# Reading a Minibinder Interface on an Actinomycete HIT Family Protein

The target is a HIT family protein from Actinomycetes, and the sequence used here may be only one domain of it. HIT proteins are named for a histidine triad motif, and many of them act on nucleotides. The binder is a 72-residue minibinder. Every structure here is modelled, and every effect on binding is a computer model's estimate from the interface, not a laboratory measurement.

Target sequence: MDTRDRDNDCPFDAEAIRSSEFAGTDHFAAIYNVAPIVPGHSLVVPREHLTSLLDLDPSRQAGFFGFARHVTRFLLAEFSATGFDWIIQDGQDAGQTVCHLHLHVIPRWKGDLPEPGDWYTRLRLPLGETGNGPVDSRARTRLSEEKLQTVVTTLAGRIRAWAS

Starting binder sequence: MSEETKKKIFKEFDEIFKKHGIDVKEAFKKHNGDISAIGQELYKILKENGEEIDLAYLYTYLHLLKEAEEKQ

Backbone model:
Amino acid sequence: MDTRDRDNDCPFDAEAIRSSEFAGTDHFAAIYNVAPIVPGHSLVVPREHLTSLLDLDPSRQAGFFGFARHVTRFLLAEFSATGFDWIIQDGQDAGQTVCHLHLHVIPRWKGDLPEPGDWYTRLRLPLGETGNGPVDSRARTRLSEEKLQTVVTTLAGRIRAWAS
Amino acid sequence: MSEETKKKIFKEFDEIFKKHGIDVKEAFKKHNGDISAIGQELYKILKENGEEIDLAYLYTYLHLLKEAEEKQ
Repeated sequence: MDTRDRDNDCPFDAEAIRSSEFAGTDHFAAIYNVAPIVPGHSLVVPREHLTSLLDLDPSRQAGFFGFARHVTRFLLAEFSATGFDWIIQDGQDAGQTVCHLHLHVIPRWKGDLPEPGDWYTRLRLPLGETGNGPVDSRARTRLSEEKLQTVVTTLAGRIRAWAS
Repeated sequence: MSEETKKKIFKEFDEIFKKHGIDVKEAFKKHNGDISAIGQELYKILKENGEEIDLAYLYTYLHLLKEAEEKQ
């Protein structure tokens, strides 16, 4: 979750991953985004703290993207989405602000954003509880912890049933 | 999920649907119980009426509603 409530700098420590995780393997987790840019916006992360995709052990690379593909197929089915974006912002100059490798998995459908490419601008918006008021529709709304837990619990059950 | 949490979710959506005159039972009938189709339609309607509801949260409600009916 957010490291501002904890003693370490990485928001994807083991406890945070576990609390938001709806699917996982021994090495990777799929977590629901607390401030999704569109519904279903999820993250696939290594459980190990790694900053860059380039630091991921080559022996685990196929597992990482295979798991991401599995999660993506589920999200498309569950949300009746017709497309998706995979995004990794690797490095500060690419816009990485969280120093833990995370692959954004964003389900897409017609009319989800004003323009198909608006995902980029929406990822840069500040996380919202702010006075970005009614006239600034670009601010991202945070799910309450309670709502996030209900979503995560439901998605966890759904993906298990879907995969079996 | 606790019964208290389920009641809170049901209450939240009952209030939202009443506010906007949305008949969830009619949506179930229209889509023959297809949660994915129901959710997409209701999400569009809620968005058009200014409600900031996450579709995953709406699906949570719809699945809980279907489960509650199956236990009857």

The site on the target combines a long helix, running from E146 past K147, T150, V151 and T154 to R158, with a short helical stretch at E78 and F79. Beside them lie Y32 on a strand and P39 and L143 in loops. It is a mixed surface, with greasy patches next to charged and polar groups.

In the starting model, the binder meets this site with three segments. Helix 1 brings K8 and E12, which form salt bridges with the target's E146 and K147. Helix 3 brings S36 and Q40, whose side chains hydrogen-bond to the target's backbone at E78 and F79, and Y43, which rests on P39. The loop residue D54 and helix 4, from L55 to H63, cover much of the rest. Each variant below is compared with the working design, the best one so far.

## Around the target's P39

Y43 sits on binder helix 3, where its side chain lies against the target's P39. The mutation Y43→Q replaces an aromatic residue with a smaller, polar one. Does glutamine serve as well there?

The variant scores below the working design, which stays unchanged. The model finds no reliable placement for Q43, so the contact with P39 is no longer supported. A likely reason is that glutamine is polar and lacks the aromatic ring that suits a proline surface.

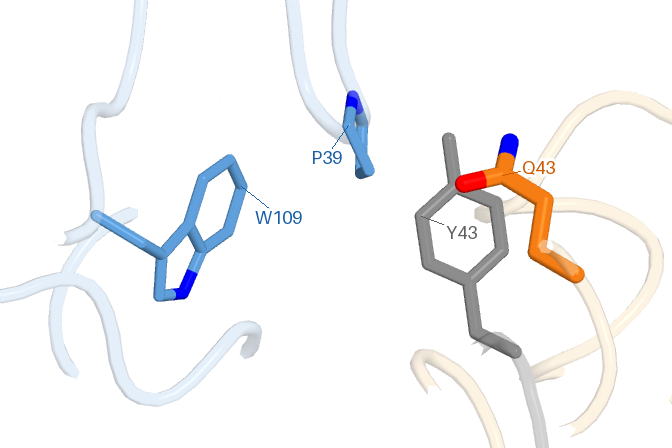
Close-up of Y43→Q, with the old side chain in gray, the new one in orange and the target's P39 and W109 in blue. Each close-up shows one of several predicted models, with close polar atoms joined by dashes; the discussion ignores those that don't recur across predictions.

L55 opens binder helix 4 and touches the target's P39 and F79. What does the mutation L55→V, which exchanges one greasy side chain for a smaller one, do to the predicted binding?

It is predicted to be damaging, and L55 stays. V55 still reaches both P39 and F79, so the list of contacts does not explain the drop. Valine's smaller size may simply cover these greasy neighbors less well.

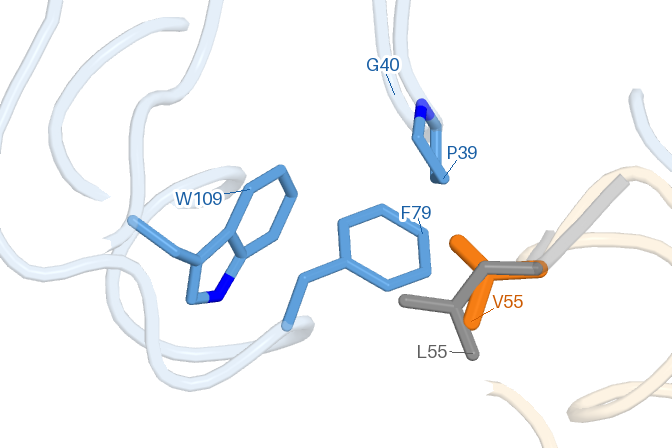
Close-up of L55→V, with the target's P39, G40, F79 and W109.

## Near the target's R158

Two mutations now come together, D14→F/H63→Y. D14 is on helix 1 and has no steady contact with the target, while H63, on helix 4, lies against the target's R158. How does the pair compare with the working design?

The variant is expected to be a stronger binder, and both mutations are carried forward. F14 still makes no steady contact. Y63 hydrogen-bonds to the target's E78 and R158 and also rests against T154 and R158. A tyrosine offers both a ring and a polar hydroxyl, which plausibly suits this mixed patch, but the two mutations were not separated, so the gain cannot be assigned to either one.

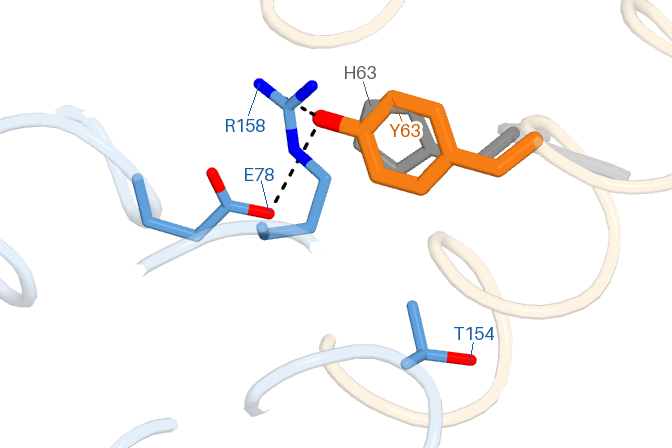
Close-up of H63→Y, with the target's E78, T154 and R158.

## The target's T141 and K147

E52 lies in the loop before binder helix 4 and makes only a marginal contact with the target's T141. If E52→D keeps the negative charge but shortens the side chain, is anything lost?

The variant is expected to be a weaker binder, so E52 remains. Oddly, D52 gains a hydrogen bond to T141 in the model. The contacts therefore do not account for the result, and one extra hydrogen bond is no guarantee of a better prediction.

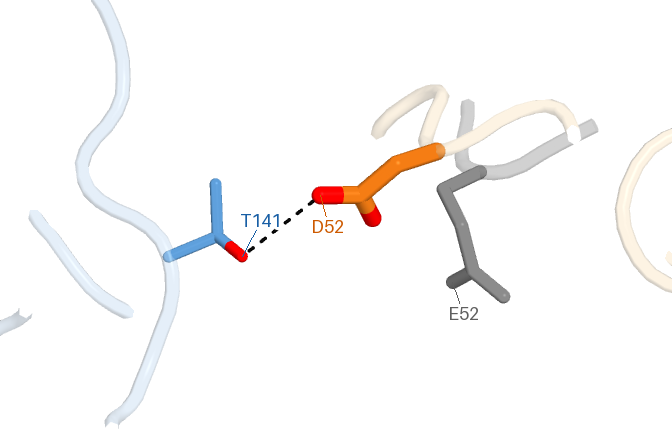
Close-up of E52→D, with the target's T141.

E12, on binder helix 1, forms a salt bridge with the target's K147. What does E12→W do when it puts a large aromatic side chain in place of the acid?

The mutation is predicted to be severely damaging, and the working design keeps E12. W12 has no dependable position in the model, and the salt bridge is gone. The probable reason is charge: tryptophan is neutral and cannot pair with a lysine as glutamate does.

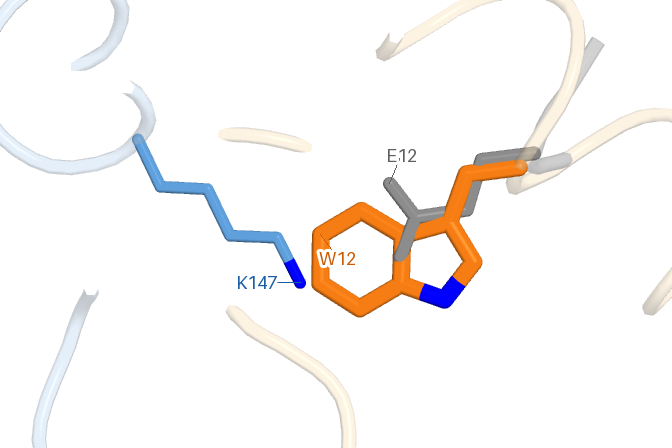
Close-up of E12→W, laid onto the earlier design's pose, with the target's K147.

Back at E52, with its slight contact to the target's T141, the mutation E52→A removes both the charge and most of the side chain. Is this position free to change in that way?

The variant scores far below the working design, and E52 stays. A52 has no steady contact with the target, but the contact it replaces was already slight, which makes the size of the drop hard to explain. Loss of the negative charge may contribute, though the contacts do not show how.

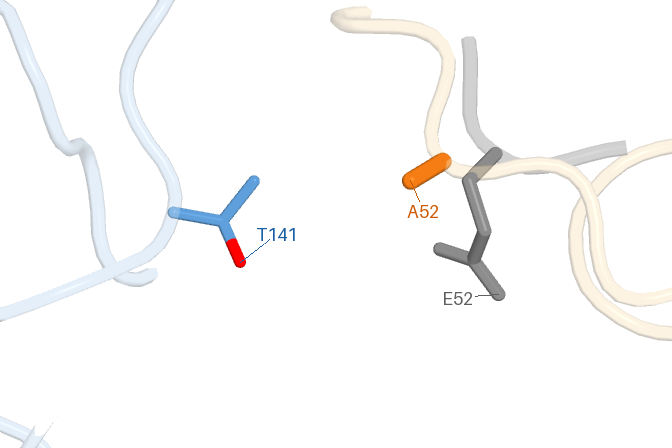
Close-up of E52→A, with the target's T141.

## The face of binder helix 4

T60 lies midway along helix 4, touching the target's T150 and T154 and hydrogen-bonding to T154. What is the effect of T60→A, which takes away the hydroxyl?

The mutation is predicted to be advantageous, and A60 joins the working design. A60 still touches T154, and the neighboring Y57 now reaches T150. The hydrogen bond is evidently not essential to the prediction; a smaller, nonpolar side chain may let the surrounding contacts settle better.

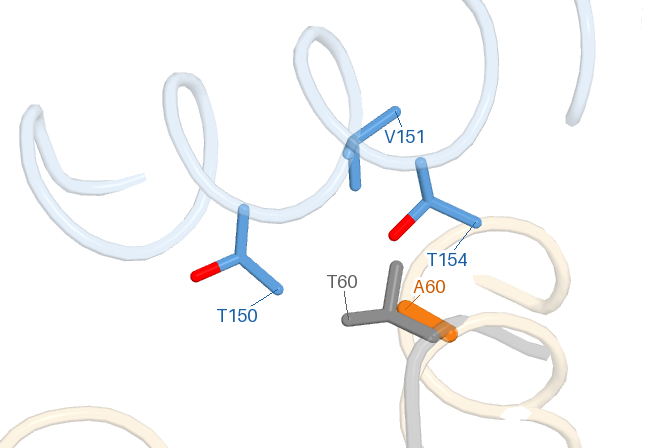
Close-up of T60→A, with the target's T150, V151 and T154.

One turn earlier on helix 4, A56 rests against the target's Y32, F79 and V151. How much does its small methyl side chain matter when the mutation is A56→G?

The variant is expected to be a much weaker binder, and A56 is kept. G56 has only faint contact with the same three residues, although D54 gains a contact with L143. The likely reason is size: glycine has no side chain to fill the space against these neighbors.

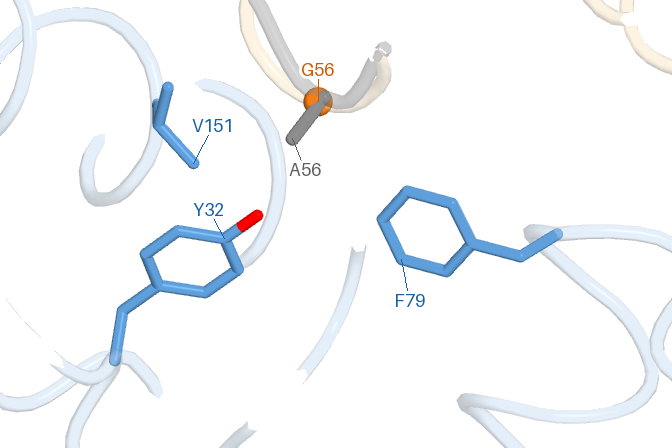
Close-up of A56→G, with the target's Y32, F79 and V151.

Y59, also on helix 4, lies against the target's F79. With Y59→L, an aromatic side chain gives way to a greasy one without a ring. Which does the model prefer?

The variant scores above the working design, so L59 is carried forward. L59 touches both E78 and F79. Elsewhere, S36 hydrogen-bonds to the target's backbone at A77 and E78, and Q40 now reaches W109, while the hydrogen bonds from S36 to S80 and from E52 to T141 disappear. Leucine's compact, nonpolar side chain plausibly suits F79.

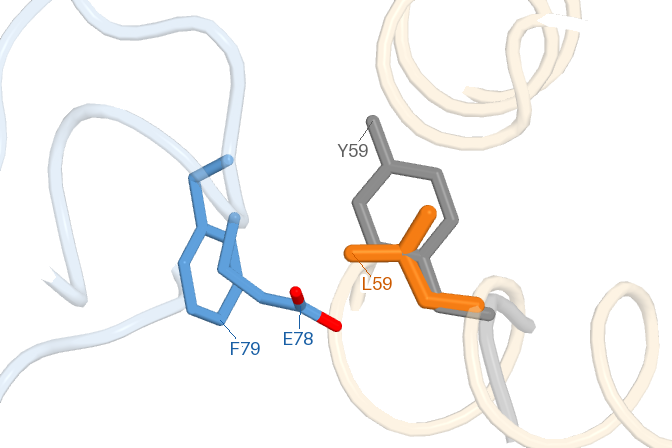
Close-up of Y59→L, with the target's E78 and F79.

## Binder helix 3 and the length of helix 4

E69 lies toward the end of helix 4 and has no steady contact with the target. Does E69→L, a swap of charge for grease, matter at such a place?

It is predicted to be damaging, and E69 remains. L69 makes no steady contact either. The model does lose Q40's contact with W109 and K47's hydrogen bond to the backbone of D112, but why a change at position 69 should accompany those losses is not clear from the contacts.

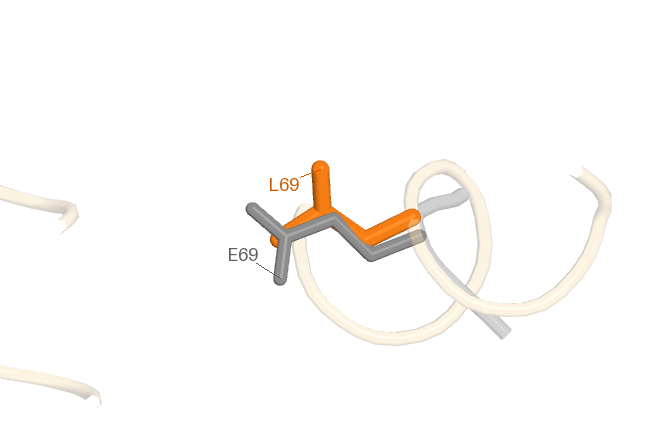
Close-up of E69→L, with no target residue close enough to be drawn.

L59 now touches the target's E78 and F79. What becomes of this spot when L59→D replaces the greasy side chain with an acid?

The variant is expected to be a far weaker binder, and L59 stays. D59 has only slight contact with F79, and the side chain of S36 trades its hydrogen bonds to the backbone of A77 and E78 for one to S80. Q40 also loses W109. A charged group beside greasy F79, and near the negative E78, is a plausible cause.

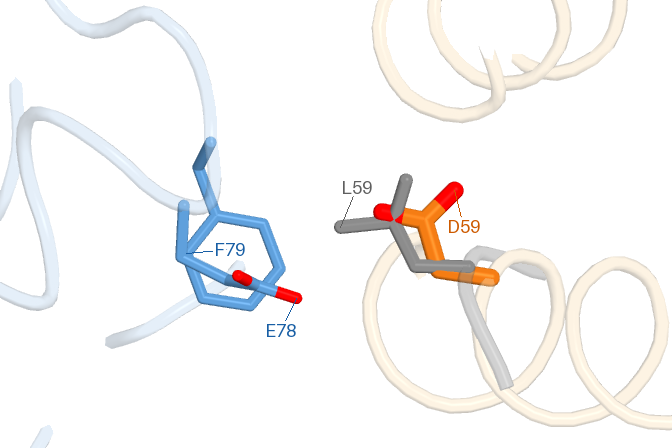
Close-up of L59→D, with the target's E78 and F79.

K44 is on binder helix 3 and has no steady contact with the target. Does it matter which positive residue sits there, if the mutation is K44→R?

The mutation is predicted to be tolerated: the variant scores about level with the working design, which is left as it was. R44 makes no steady contact, though K47's hydrogen bond to the backbone of D112 is lost. Keeping the positive charge probably makes this a mild change.

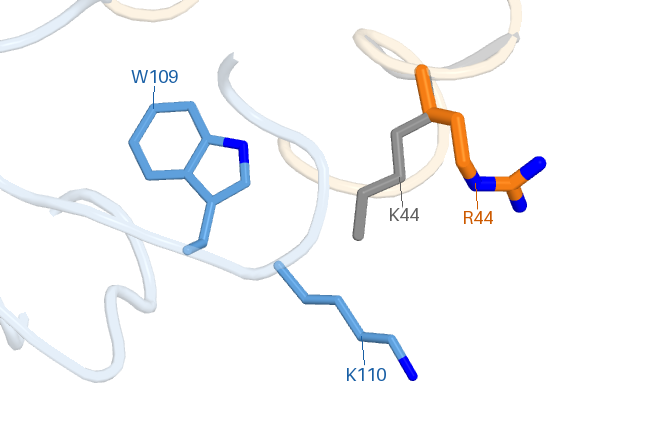
Close-up of K44→R, with the target's W109 and K110.

The next variant combines A37→K/E69→L. Neither A37, on helix 3, nor E69, on helix 4, has a steady contact with the target. How does the pair fare together?

There is little to choose between this variant and the working design, so neither mutation is carried forward. K37 makes faint contact with the target's S80, S36 also touches S80, and K8 rests against E146. Since E69→L alone scores lower, A37→K may offset some of its cost, but A37→K is never tried alone, so that remains a guess.

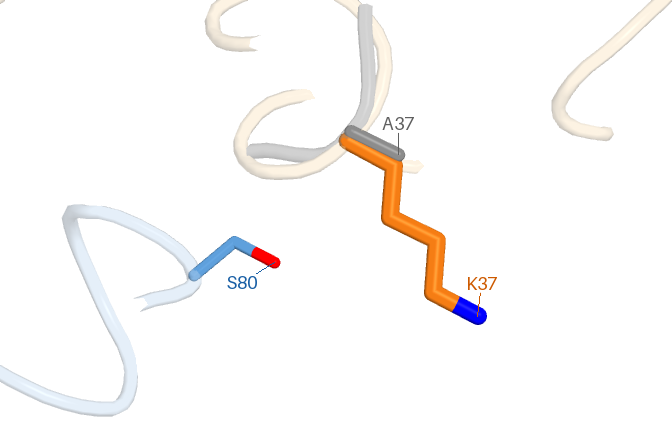
Close-up of A37→K, with the target's S80.

## Y57 and the D54 loop

Y57 on helix 4 lies against the target's K147, T150 and V151. The mutation Y57→F keeps the ring and removes only the hydroxyl. Is the ring enough?

The variant scores below the working design, and Y57 stays. F57 touches the same three target residues, so the contacts do not reveal the cause. The missing polar hydroxyl is the only chemical difference, and it may matter near a lysine and a threonine.

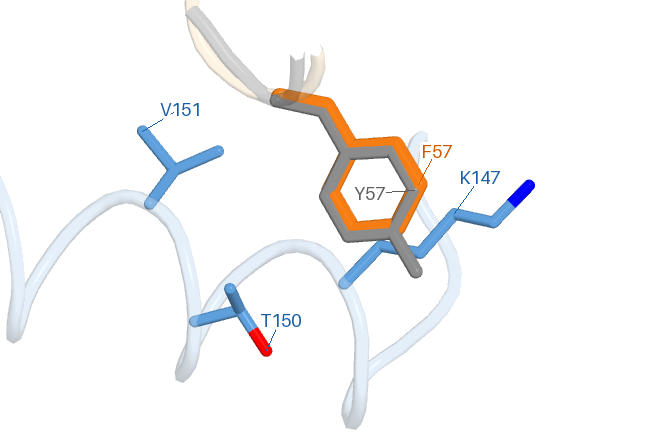
Close-up of Y57→F, with the target's K147, T150 and V151.

In the loop before helix 4, D54 hydrogen-bonds to the target's Y32 and touches P39 and L143, while E52 has its marginal contact with T141. What does the double mutation E52→A/D54→I do?

It is predicted to be severely damaging, and both acids are kept. Neither new side chain has a reliable position in the model. Isoleucine cannot replace the aspartate's hydrogen bond, but E52→A is costly by itself, so this variant does not show how much each mutation contributes.

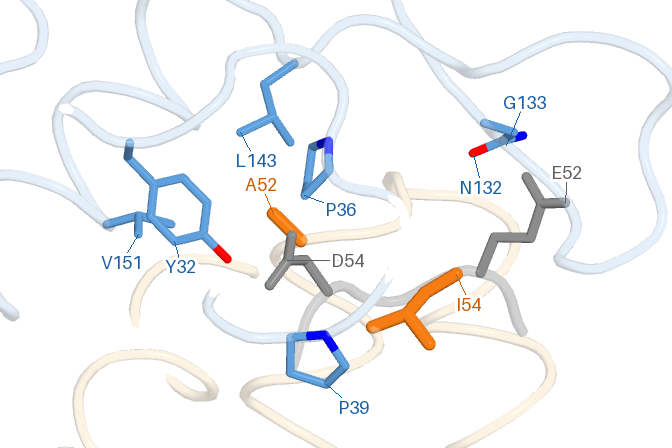
Close-up of E52→A/D54→I, with the target's Y32, P36, P39, N132, G133, L143 and V151.

Now D54 changes alone. It has the same hydrogen bond to the target's Y32 and the same contacts with P39 and L143. Can the aromatic ring of D54→F make use of those neighbors?

The variant scores far below the working design, so D54 remains. F54 cannot be placed with confidence, and the hydrogen bond to Y32 is lost. The likely reason is polarity: phenylalanine has no polar group in its side chain to replace the acid.

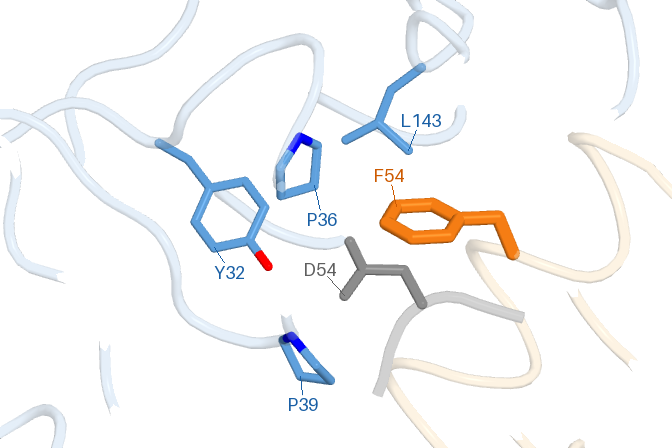
Close-up of D54→F, with the target's Y32, P36, P39 and L143.

Another pair follows, Y57→W/Y63→E. Y57 touches the target's K147, T150 and V151; Y63 hydrogen-bonds to E78 and R158 and rests against both. What happens when one aromatic is enlarged and the other becomes an acid?

The variant is expected to be a much weaker binder, and both tyrosines stay. Neither W57 nor E63 has a dependable position. An acid at 63 would sit near the negative E78, which could be unfavorable, but the mutations are not separated and the blame cannot be divided.

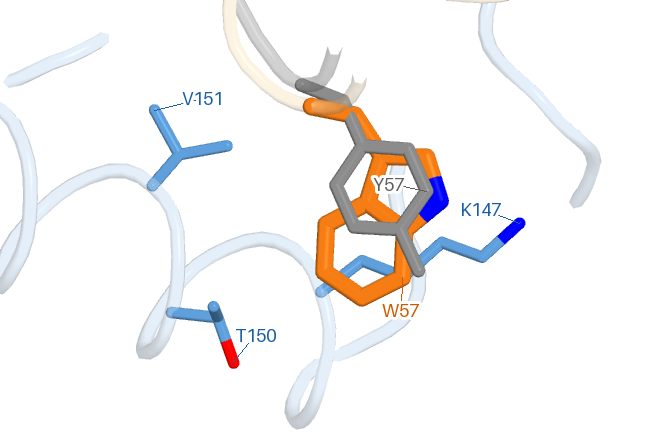
Close-up of Y57→W, with the target's K147, T150 and V151.

## The later turns of binder helix 4

Y61 and A68 are both on helix 4, and neither has a steady contact with the target. Does the pair Y61→A/A68→E leave the interface undisturbed?

The pair is predicted to be damaging, and the working design stands. A61 and E68 make no steady contacts, yet Y43 loses P39, K47 loses its hydrogen bond to the backbone of D112, and D54 loses its hydrogen bond to Y32, while Y63 gains contact with T154. These losses fit the lower score, but the contacts do not show which mutation brings them about.

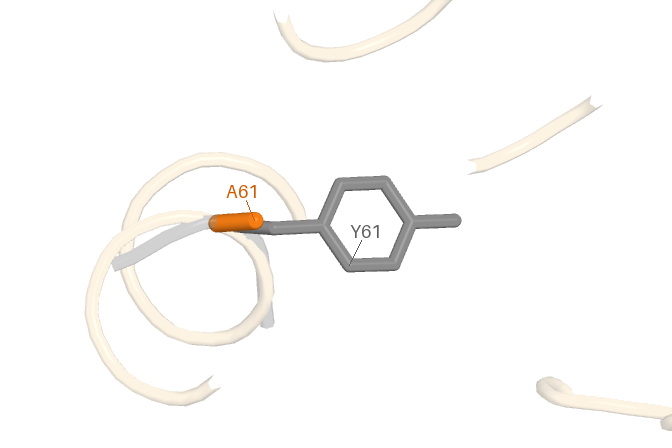
Close-up of Y61→A, with no target residue close enough to be drawn.

Y63 hydrogen-bonds to the target's E78 and R158 and lies against both. If Y63→N keeps a polar group but gives up the ring, is that sufficient?

The variant is expected to be a weaker binder, and Y63 is kept. N63 has only slight contact with E78, T154 and R158, and neither hydrogen bond remains. Asparagine is smaller and has no aromatic ring, which probably leaves this patch less well covered.

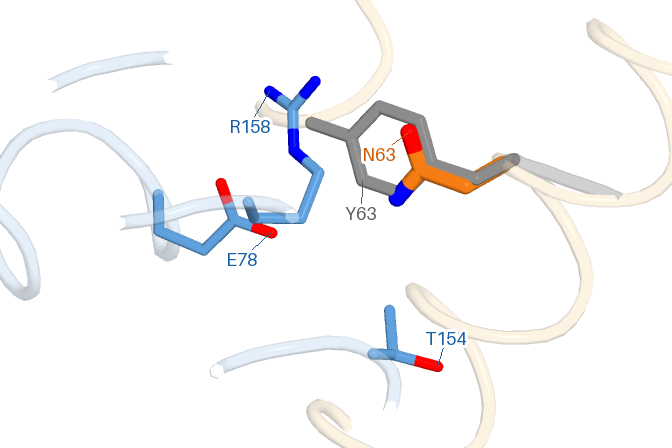
Close-up of Y63→N, with the target's E78, T154 and R158.

## The finished interface

The best design overall carries D14→F, H63→Y, T60→A and Y59→L. It is predicted to be a far stronger binder than the starting design, and its modelled interface is confident.

Final binder sequence: MSEETKKKIFKEFFEIFKKHGIDVKEAFKKHNGDISAIGQELYKILKENGEEIDLAYLLAYLYLLKEAEEKQ

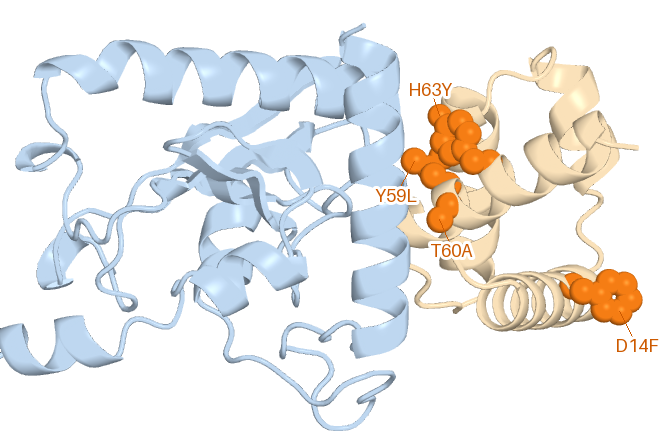
The whole final complex, with the target in pale blue, the binder in pale orange and the side chains that differ from the start as orange spheres.

## What this target wants from a binder

The predictions favor a greasy center on helix 4. Position 55 does better with leucine than with valine, position 56 with alanine than with glycine, and position 59 favors leucine over tyrosine, with aspartate a poor choice beside F79. At position 60, alanine is preferred to threonine even though a hydrogen bond is given up.

Around that center, the predictions favor particular polar and aromatic groups. An acid at 12 pairs with K147, and aspartate at 54 hydrogen-bonds to Y32; large neutral replacements tried alone at either position cost a great deal. Tyrosine is favored over glutamine at 43 against P39, and over phenylalanine at 57. At 63, tyrosine is favored over asparagine, but its advantage over histidine was seen only alongside D14→F. Glutamate at 52 is also worth keeping, although its slight contact with T141 does not explain why.

Residues outside the contact area call for care too. K44→R is tolerated, but E69→L alone is unfavorable, and so is the Y61→A/A68→E pair, whose separate effects are unknown. The predictions therefore advise against removing the acids at 12, 52 and 54, placing an acid at 59, or judging a mutation only by the hydrogen bonds it gains or loses.